The target is glutathione transferase from Protostomia, and the sequence may be one domain of it.

Target sequence: MEYKFYYFPGRGLGEIARQIFALAGVHYEDIRVTQDKWPEIKPLMPFEQMPVLEVDGQQIPQSLAIARYLARKYGILI

Starting nanobody sequence: DVQLVESGGGLVQPGGSLRLSCAASESIFRDNNMAWYRQGPGEQRELVAVITIIDDEAYADSVKGRFTISRDNAKNMVYLLMSNLRPEDTAVYYCNRLRGGPWGQGTQVTVSS

Co-folded model of the target and the binder:
């Protein structure tokens, strides 16, 4: 599994996904999109929003869906 | 040949409902997140709804609470149940994998009194 996680550098809606990756010991590419880069990235994101998790090239939008996906896959209660 | 066939569109009054269907080839459907898009007259195609391979759903804010996406993995089918339709929902509706192509012909939805 190749994971790319897109979100802003700070905590917030992305923190649960980052915590699940850390608890599971799973490698992922943490792509922190700065405010000056966001206009370039925004049209590439589903619904023009972050967070987005890319799993082997397949995008999963919205923080709750991402958290449910990872929690189910790695057996973590959330 | 034909990999995506959208159907179920039509003319409805505001407040009405429609159920769109999409038959997808296995190569497009299998192991992919599936989505509905729409394109109004003179507009760019926009993402409306997503359903993941584990049946998690996500929606554009403009349709949240009114539209429901679903999939039938045994039949390679994707559906869009549209309720409380508004004139702004008038568009050609397309299904595909998320960030996909090629495109089918789409199905026209027209909401008018």
């Amino acid at each position: 599994m190749e994971y790319k996680f897109y979100y802003f550098p700070g905590r917030g809606l992305g923190e649960i996904a980052r915590q699940i990756f850390a608890l599971a010991g799973v490698h992922y590419e943490d792509i922190r999109v700065t405010q000056d880069k966001w206009p370039e990235i925004k049209p590439l994101m589903p619904f023009e929003q972050m967070p987005v998790l890319e799993v082997d090239g397949q995008q999963i939008p919205q923080s709750l869906a991402i958290a449910r996906y990872l929690a189910r896959k790695y057996g973590i209660l959330i | 040949d034909v990999q995506l066939v959208e159907s179920g569109g039509g003319l409805v009054q505001p407040g009405g409902s429609l159920r769109l269907s999409c038959a997808a080839s296995e190569s497009i459907f299998r192991d992919n997140n599936m989505a509905w898009y729409r394109q109004g007259p003179g507009e760019q195609r926009e993402l409306v709804a997503v359903i993941t391979i584990i049946d998690d759903e996500a929606y554009a804010d403009s349709v949240k609470g009114r539209f429901t996406i679903s999939r039938d993995n045994a039949k390679n089918m994707v559906y869009l149940l549209m309720s409380n339709l508004r004139p702004e929902d008038t568009a050609v509706y397309y299904c595909n994998r998320l960030r996909g192509g090629p495109w089918g012909q789409g199905t026209q939805v027209t909401v008018s009194s």

Everything said here about structure and binding was computed, and none of it was measured in a laboratory.

The first design carried two mutations in CDR2, the second binding loop: V50A and Y59R (numbered straight along the chain). It ranked worse than the parent sequence, which was kept. In the parent sequence, V50 lay against the target's F47 and P61, while the backbone of Y59 hydrogen-bonded to the target's Q62. The new model was too uncertain to show what replaced these contacts. Alanine's smaller side chain probably covered less of the greasy F47–P61 surface.

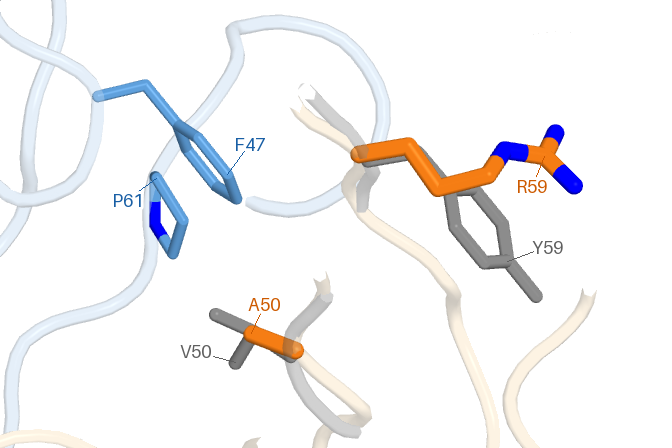
V50A and Y59R in the binder, with the old side chains in gray, the new ones in orange and target residues F47 and P61 in blue. Dashes in these pictures mark polar contacts in a single prediction; the discussion ignores those that don't recur across predictions.

Next came E57T and A58G, neighbors in CDR2. Predicted binding was weaker, so neither mutation was carried forward. E57 had made only marginal contact with the target's R68, but A58 had rested on F47 and Q62. No reliable placement was predicted for the new residues. Glycine has no side chain to offer F47, which may have contributed.

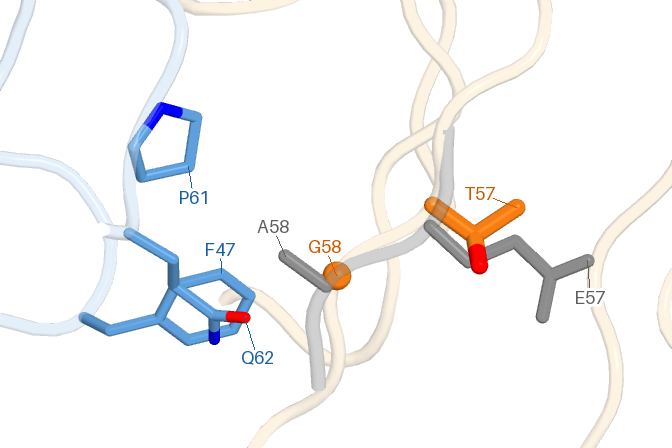
A58G and E57T near target residues F47, P61 and Q62.

The third design paired N33L in CDR1 with L98H in CDR3. It was expected to be a weaker binder, and the parent sequence stayed as it was. The side chain of N33 had hydrogen-bonded to the backbone of the target's Q59, and L98 had sat against the same residue. The new contacts could not be read with confidence, but leucine's side chain cannot form a hydrogen bond, so that link was presumably lost.

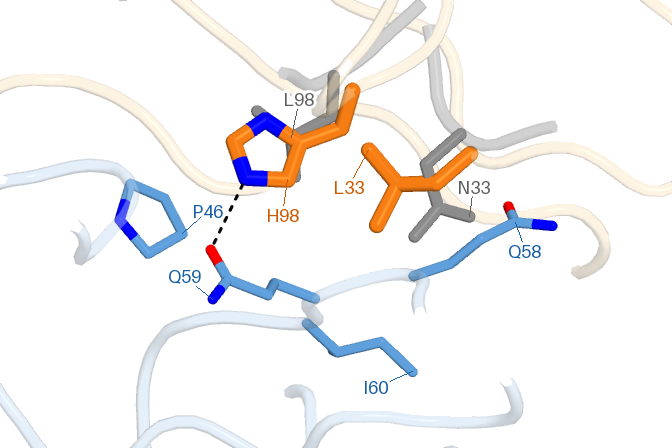
N33L and L98H near target residues P46, Q58, Q59 and I60.

N33R and Y59W were then tried together, and this design also ranked worse; both positions reverted. At stake were the bond from N33's side chain to the backbone of Q59 and the bond from Y59's backbone to Q62. The model gave no dependable view of either replacement. Arginine is much larger than asparagine and carries a charge, so it may have fitted poorly in N33's place.

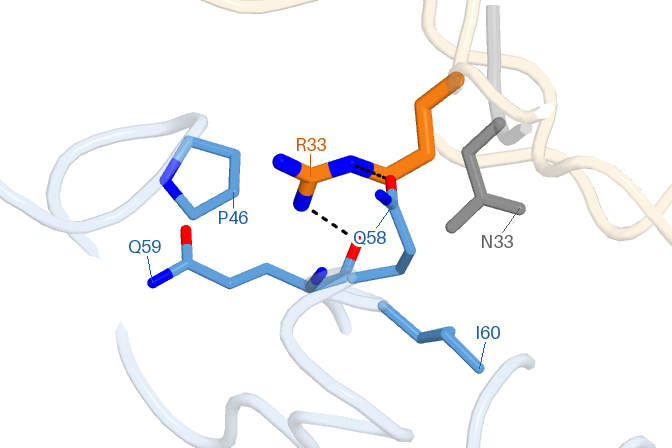
N33R near target residues P46, Q58, Q59 and I60.

Another design combined D56N in CDR2 with L98I in CDR3. Predicted binding was again weaker, and the parent sequence was retained. D56 had formed a salt bridge with the target's R68, while L98 had touched Q59. The predicted pose was not firm enough to compare contacts. Asparagine is similar in size to aspartate but uncharged, so losing the attraction to R68 is a plausible part of the cause.

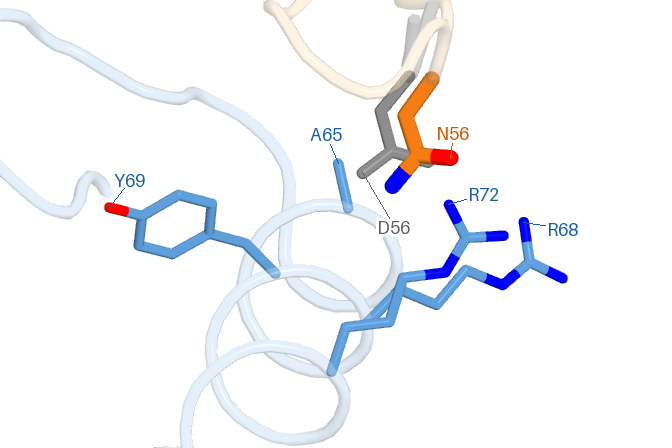
D56N near target residues A65, R68, Y69 and R72.

The following design held N33H and L98T. It ranked below the parent sequence, and neither change was kept. Both original residues had met Q59, N33 through a hydrogen bond to its backbone and L98 through nonpolar contact. What the new side chains did remained unclear. Threonine is smaller and more polar than leucine, so it probably offered less nonpolar surface at position 98.

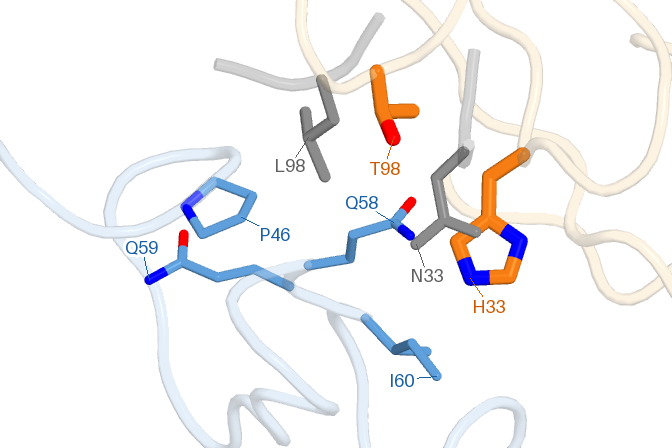
N33H and L98T near target residues P46, Q58, Q59 and I60.

A58L and R99D came next, one in CDR2 and the other in CDR3. The design was expected to be a weaker binder and was set aside. A58 had nestled against F47 and Q62, and R99 had rested on Q59. With no trustworthy pose, the effects could not be separated. Leucine is considerably bulkier than alanine, and crowding at position 58 is one possible reason.

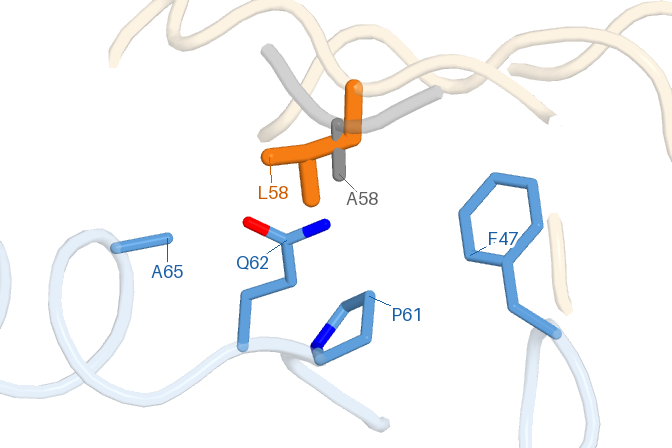
A58L near target residues F47, P61, Q62 and A65.

The next design joined N32L in CDR1 to T52I in CDR2. It ranked better and became the parent sequence, with both mutations carried forward. L32 gave up N32's hydrogen bond to the target's Q58 and kept only slight contact there. I52, however, still covered I60 and now reached Y69 as well. Elsewhere, the backbone of N33 gained a hydrogen bond to Q58, and L98 gained contact with P46. Isoleucine's larger nonpolar surface suits I60 and Y69, a likely source of the improvement, although the pairing does not prove it.

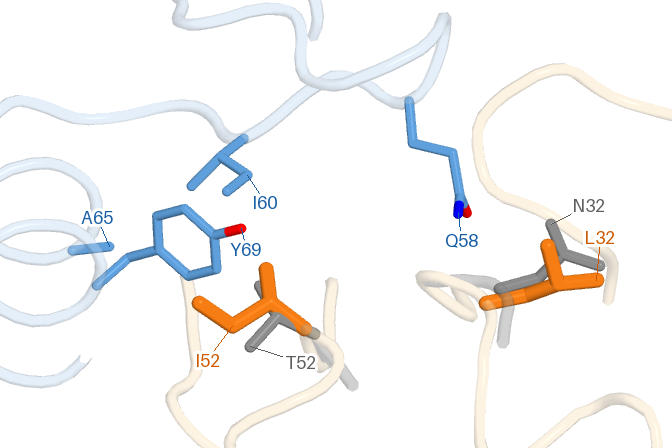
T52I and N32L near target residues Q58, I60, A65 and Y69.

From this new parent sequence, V50Y and L98V were tested together. The design ranked far worse, so V50 and L98 remained. V50 had been lying against F47, and L98 against P46 and Q59. The replacements could not be placed reliably. Tyrosine is much larger than valine, so it may have been too big for the space beside F47, but the loss cannot be assigned to either mutation.

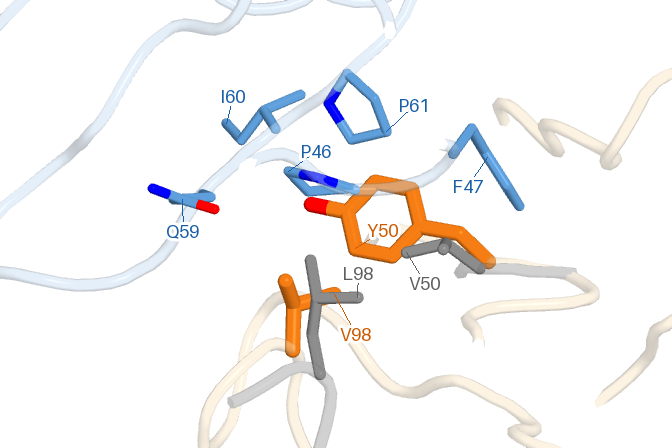
L98V and V50Y near target residues P46, F47, Q59, I60 and P61.

L32N and D56V followed, the first restoring the starting residue at position 32. Predicted binding was stronger, and both mutations entered the parent sequence, which still held I52. N32 regained its hydrogen bond to Q58. V56 gave up the salt bridge with R68 but lay across A65, R68 and R72. Nonpolar contact with A65 and the carbon-rich parts of the arginines may have repaid the lost charge pairing, something the uncharged but polar asparagine tried earlier was less suited to do.

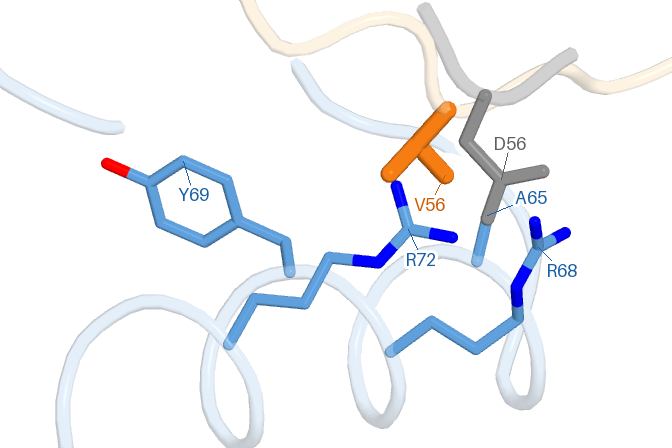
D56V near target residues A65, R68, Y69 and R72.

Two CDR1 mutations, D31Y and N33H, made up the next design. It ranked far worse, and the parent sequence did not change. The backbone of D31 had hydrogen-bonded to Q58, but Y31 scarcely met that residue. H33 lay against I60 and lost both of N33's bonds, one from its backbone to Q58 and one from its side chain to the backbone of Q59. N32's bond to Q58 disappeared too. Contact with I60 probably could not make up for so many lost polar links.

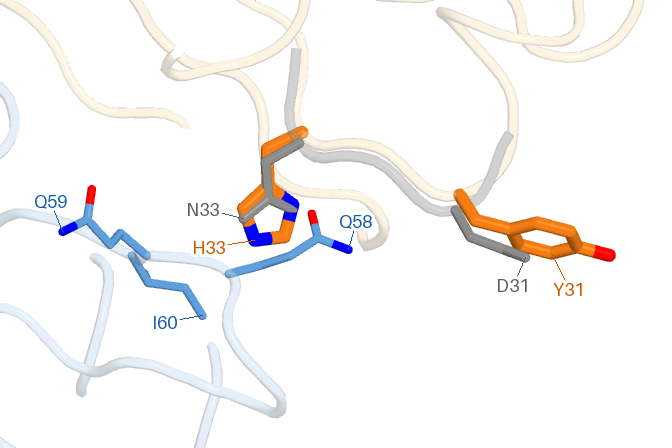
N33H and D31Y near target residues Q58, Q59 and I60.

N33D was next combined with I54E in CDR2. This design was predicted to be a far weaker binder, and both mutations were dropped. D33 lost N33's two hydrogen bonds and kept only faint contact with Q58 and Q59. I54 had covered Y69 and R72 and made a backbone hydrogen bond to R72; E54 had no lasting contact. N32's bond to Q58 and V56's contacts with R68 and R72 also went, while R99 moved onto the target's L44. Glutamate's charge could in principle attract R72, but here it evidently did not replace isoleucine's nonpolar contact.

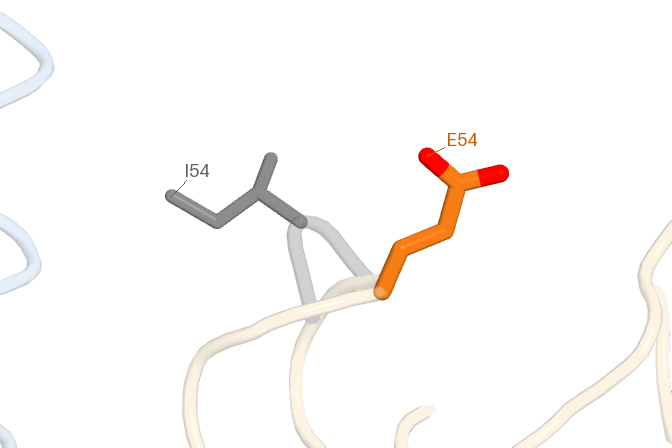
I54E, with the old binder laid onto the new pose and no target residue close enough to be drawn.

N33D appeared again, this time with D55F in CDR2. The design ranked far worse, leaving the parent sequence intact. N33 had supplied the same two hydrogen bonds to Q58 and Q59, while D55 had made only fleeting contact with R72. The new arrangement was too uncertain to interpret. Phenylalanine removed a negative charge near the positive R72, which may have hurt, but N33D was present as well.

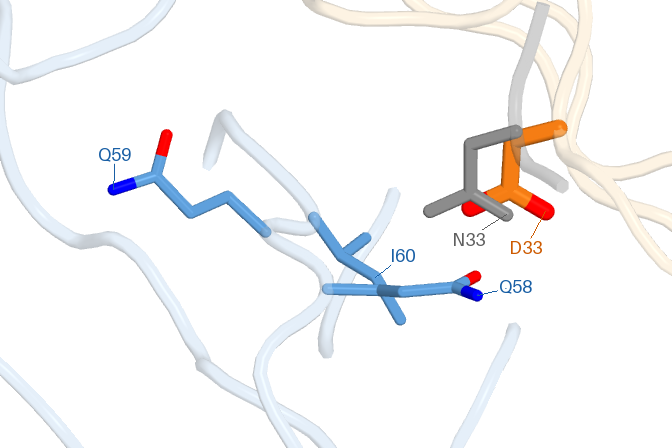
N33D near target residues Q58, Q59 and I60.

The next design carried I53S and A58S, both in CDR2. It ranked better, and both serines joined the parent sequence. Position 53 had no lasting target contact before or after. S58 kept A58's contact with Q62, added F47, and formed a side-chain hydrogen bond to the backbone of P61. Nearby, I54 lost its contacts with Y69 and R72, while D55 gained a salt bridge with R72. Serine is small yet polar, which fits its role at position 58; whether I53S helped D55 reach R72 is unresolved.

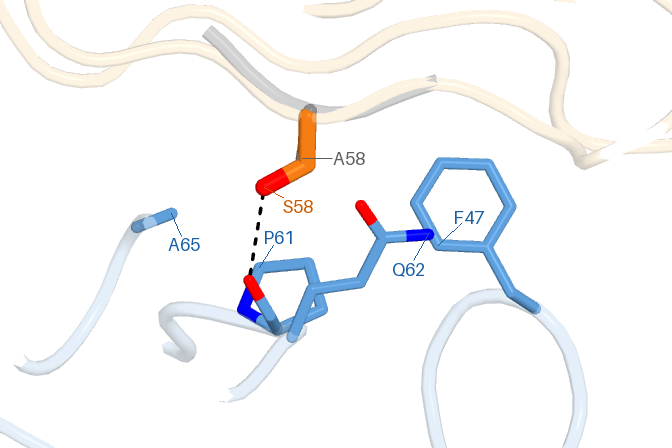
A58S near target residues F47, P61, Q62 and A65.

S53I and V56E were then introduced together. Predicted binding was far weaker, and S53 and V56 were retained. I53 still touched nothing steadily. V56 had covered A65, R68 and Y69; E56 kept contact with R68 and formed a salt bridge with R72. D55 lost its own salt bridge with R72, although I54 returned to Y69. The new charge pairing thus replaced an existing one, probably at the cost of nonpolar cover over A65 and Y69.

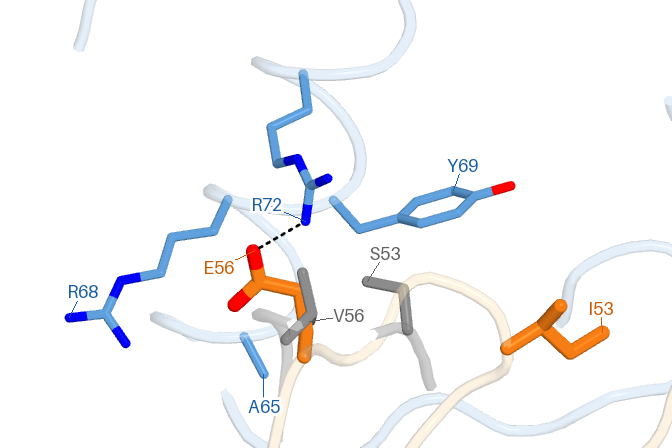
V56E and S53I near target residues A65, R68, Y69 and R72.

The last design combined N32T in CDR1 with Y59D in CDR2. It ranked far worse, and neither mutation was accepted. T32 lost the hydrogen bond to Q58 and made only weak contact. D59 kept the backbone bond to Q62, so that bond's loss cannot explain the result. Away from the mutations, I52 left Y69 and D55 lost its salt bridge with R72, while I54 regained both Y69 and R72. These shifts fit a weaker prediction, but they do not show which mutation caused it.

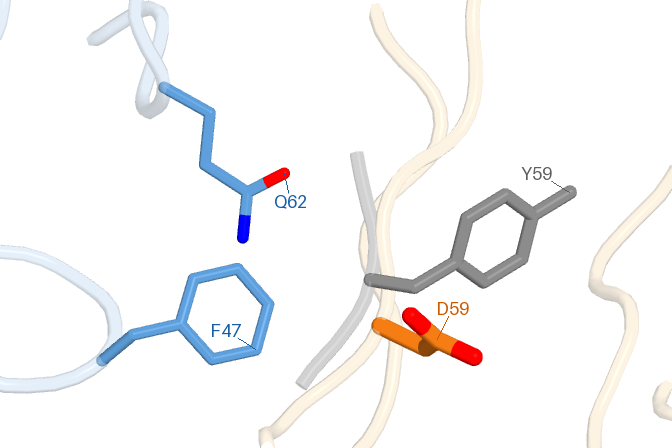
Y59D near target residues F47 and Q62.

The overall best was therefore the parent sequence carrying T52I, I53S, D56V and A58S, which ranked far better than the starting nanobody.

Final nanobody sequence: DVQLVESGGGLVQPGGSLRLSCAASESIFRDNNMAWYRQGPGEQRELVAVIISIDVESYADSVKGRFTISRDNAKNMVYLLMSNLRPEDTAVYYCNRLRGGPWGQGTQVTVSS

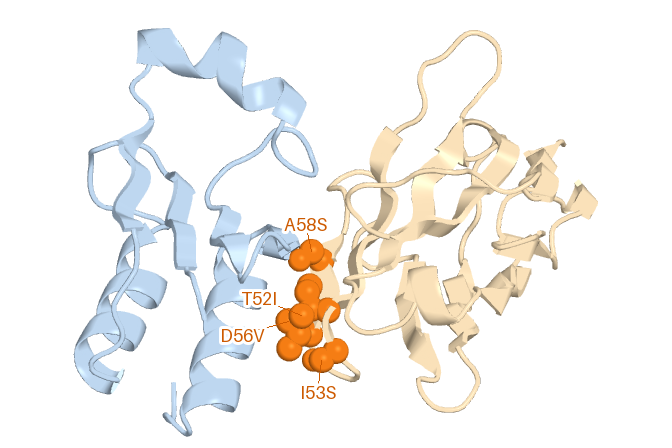
The whole final complex, with the target in pale blue, the binder in pale orange and the side chains that differ from the start as orange spheres.

For this target, the predictions favor a mostly nonpolar CDR2 surface framed by a few well-placed polar contacts. Position 52 favors isoleucine, against I60 and Y69. Position 56 favors valine over A65, R68 and Y69; asparagine and glutamate there both appeared in designs that ranked worse. Position 50 favors valine's moderate size against F47 and P61, since alanine and tyrosine each came with a decline. Position 58 favors a small side chain that can hydrogen-bond, as serine does; glycine and leucine did not help.

In CDR1, N33 looks hardest to replace: leucine, arginine, histidine and aspartate all came in weaker designs. N32 offers a useful bond to Q58, but the evidence is mixed, because leucine there was part of one improvement. In CDR3, L98 is best kept for P46 and Q59, and R99 was worse as aspartate in its single test. Y59 is also best left alone, though its contacts do not explain why. Near R72, an acidic D55 is favored, while adding acid at 54 or 56 is best avoided. Nearly all these mutations were tested in pairs, so each lesson is a strong hint, not a proven rule.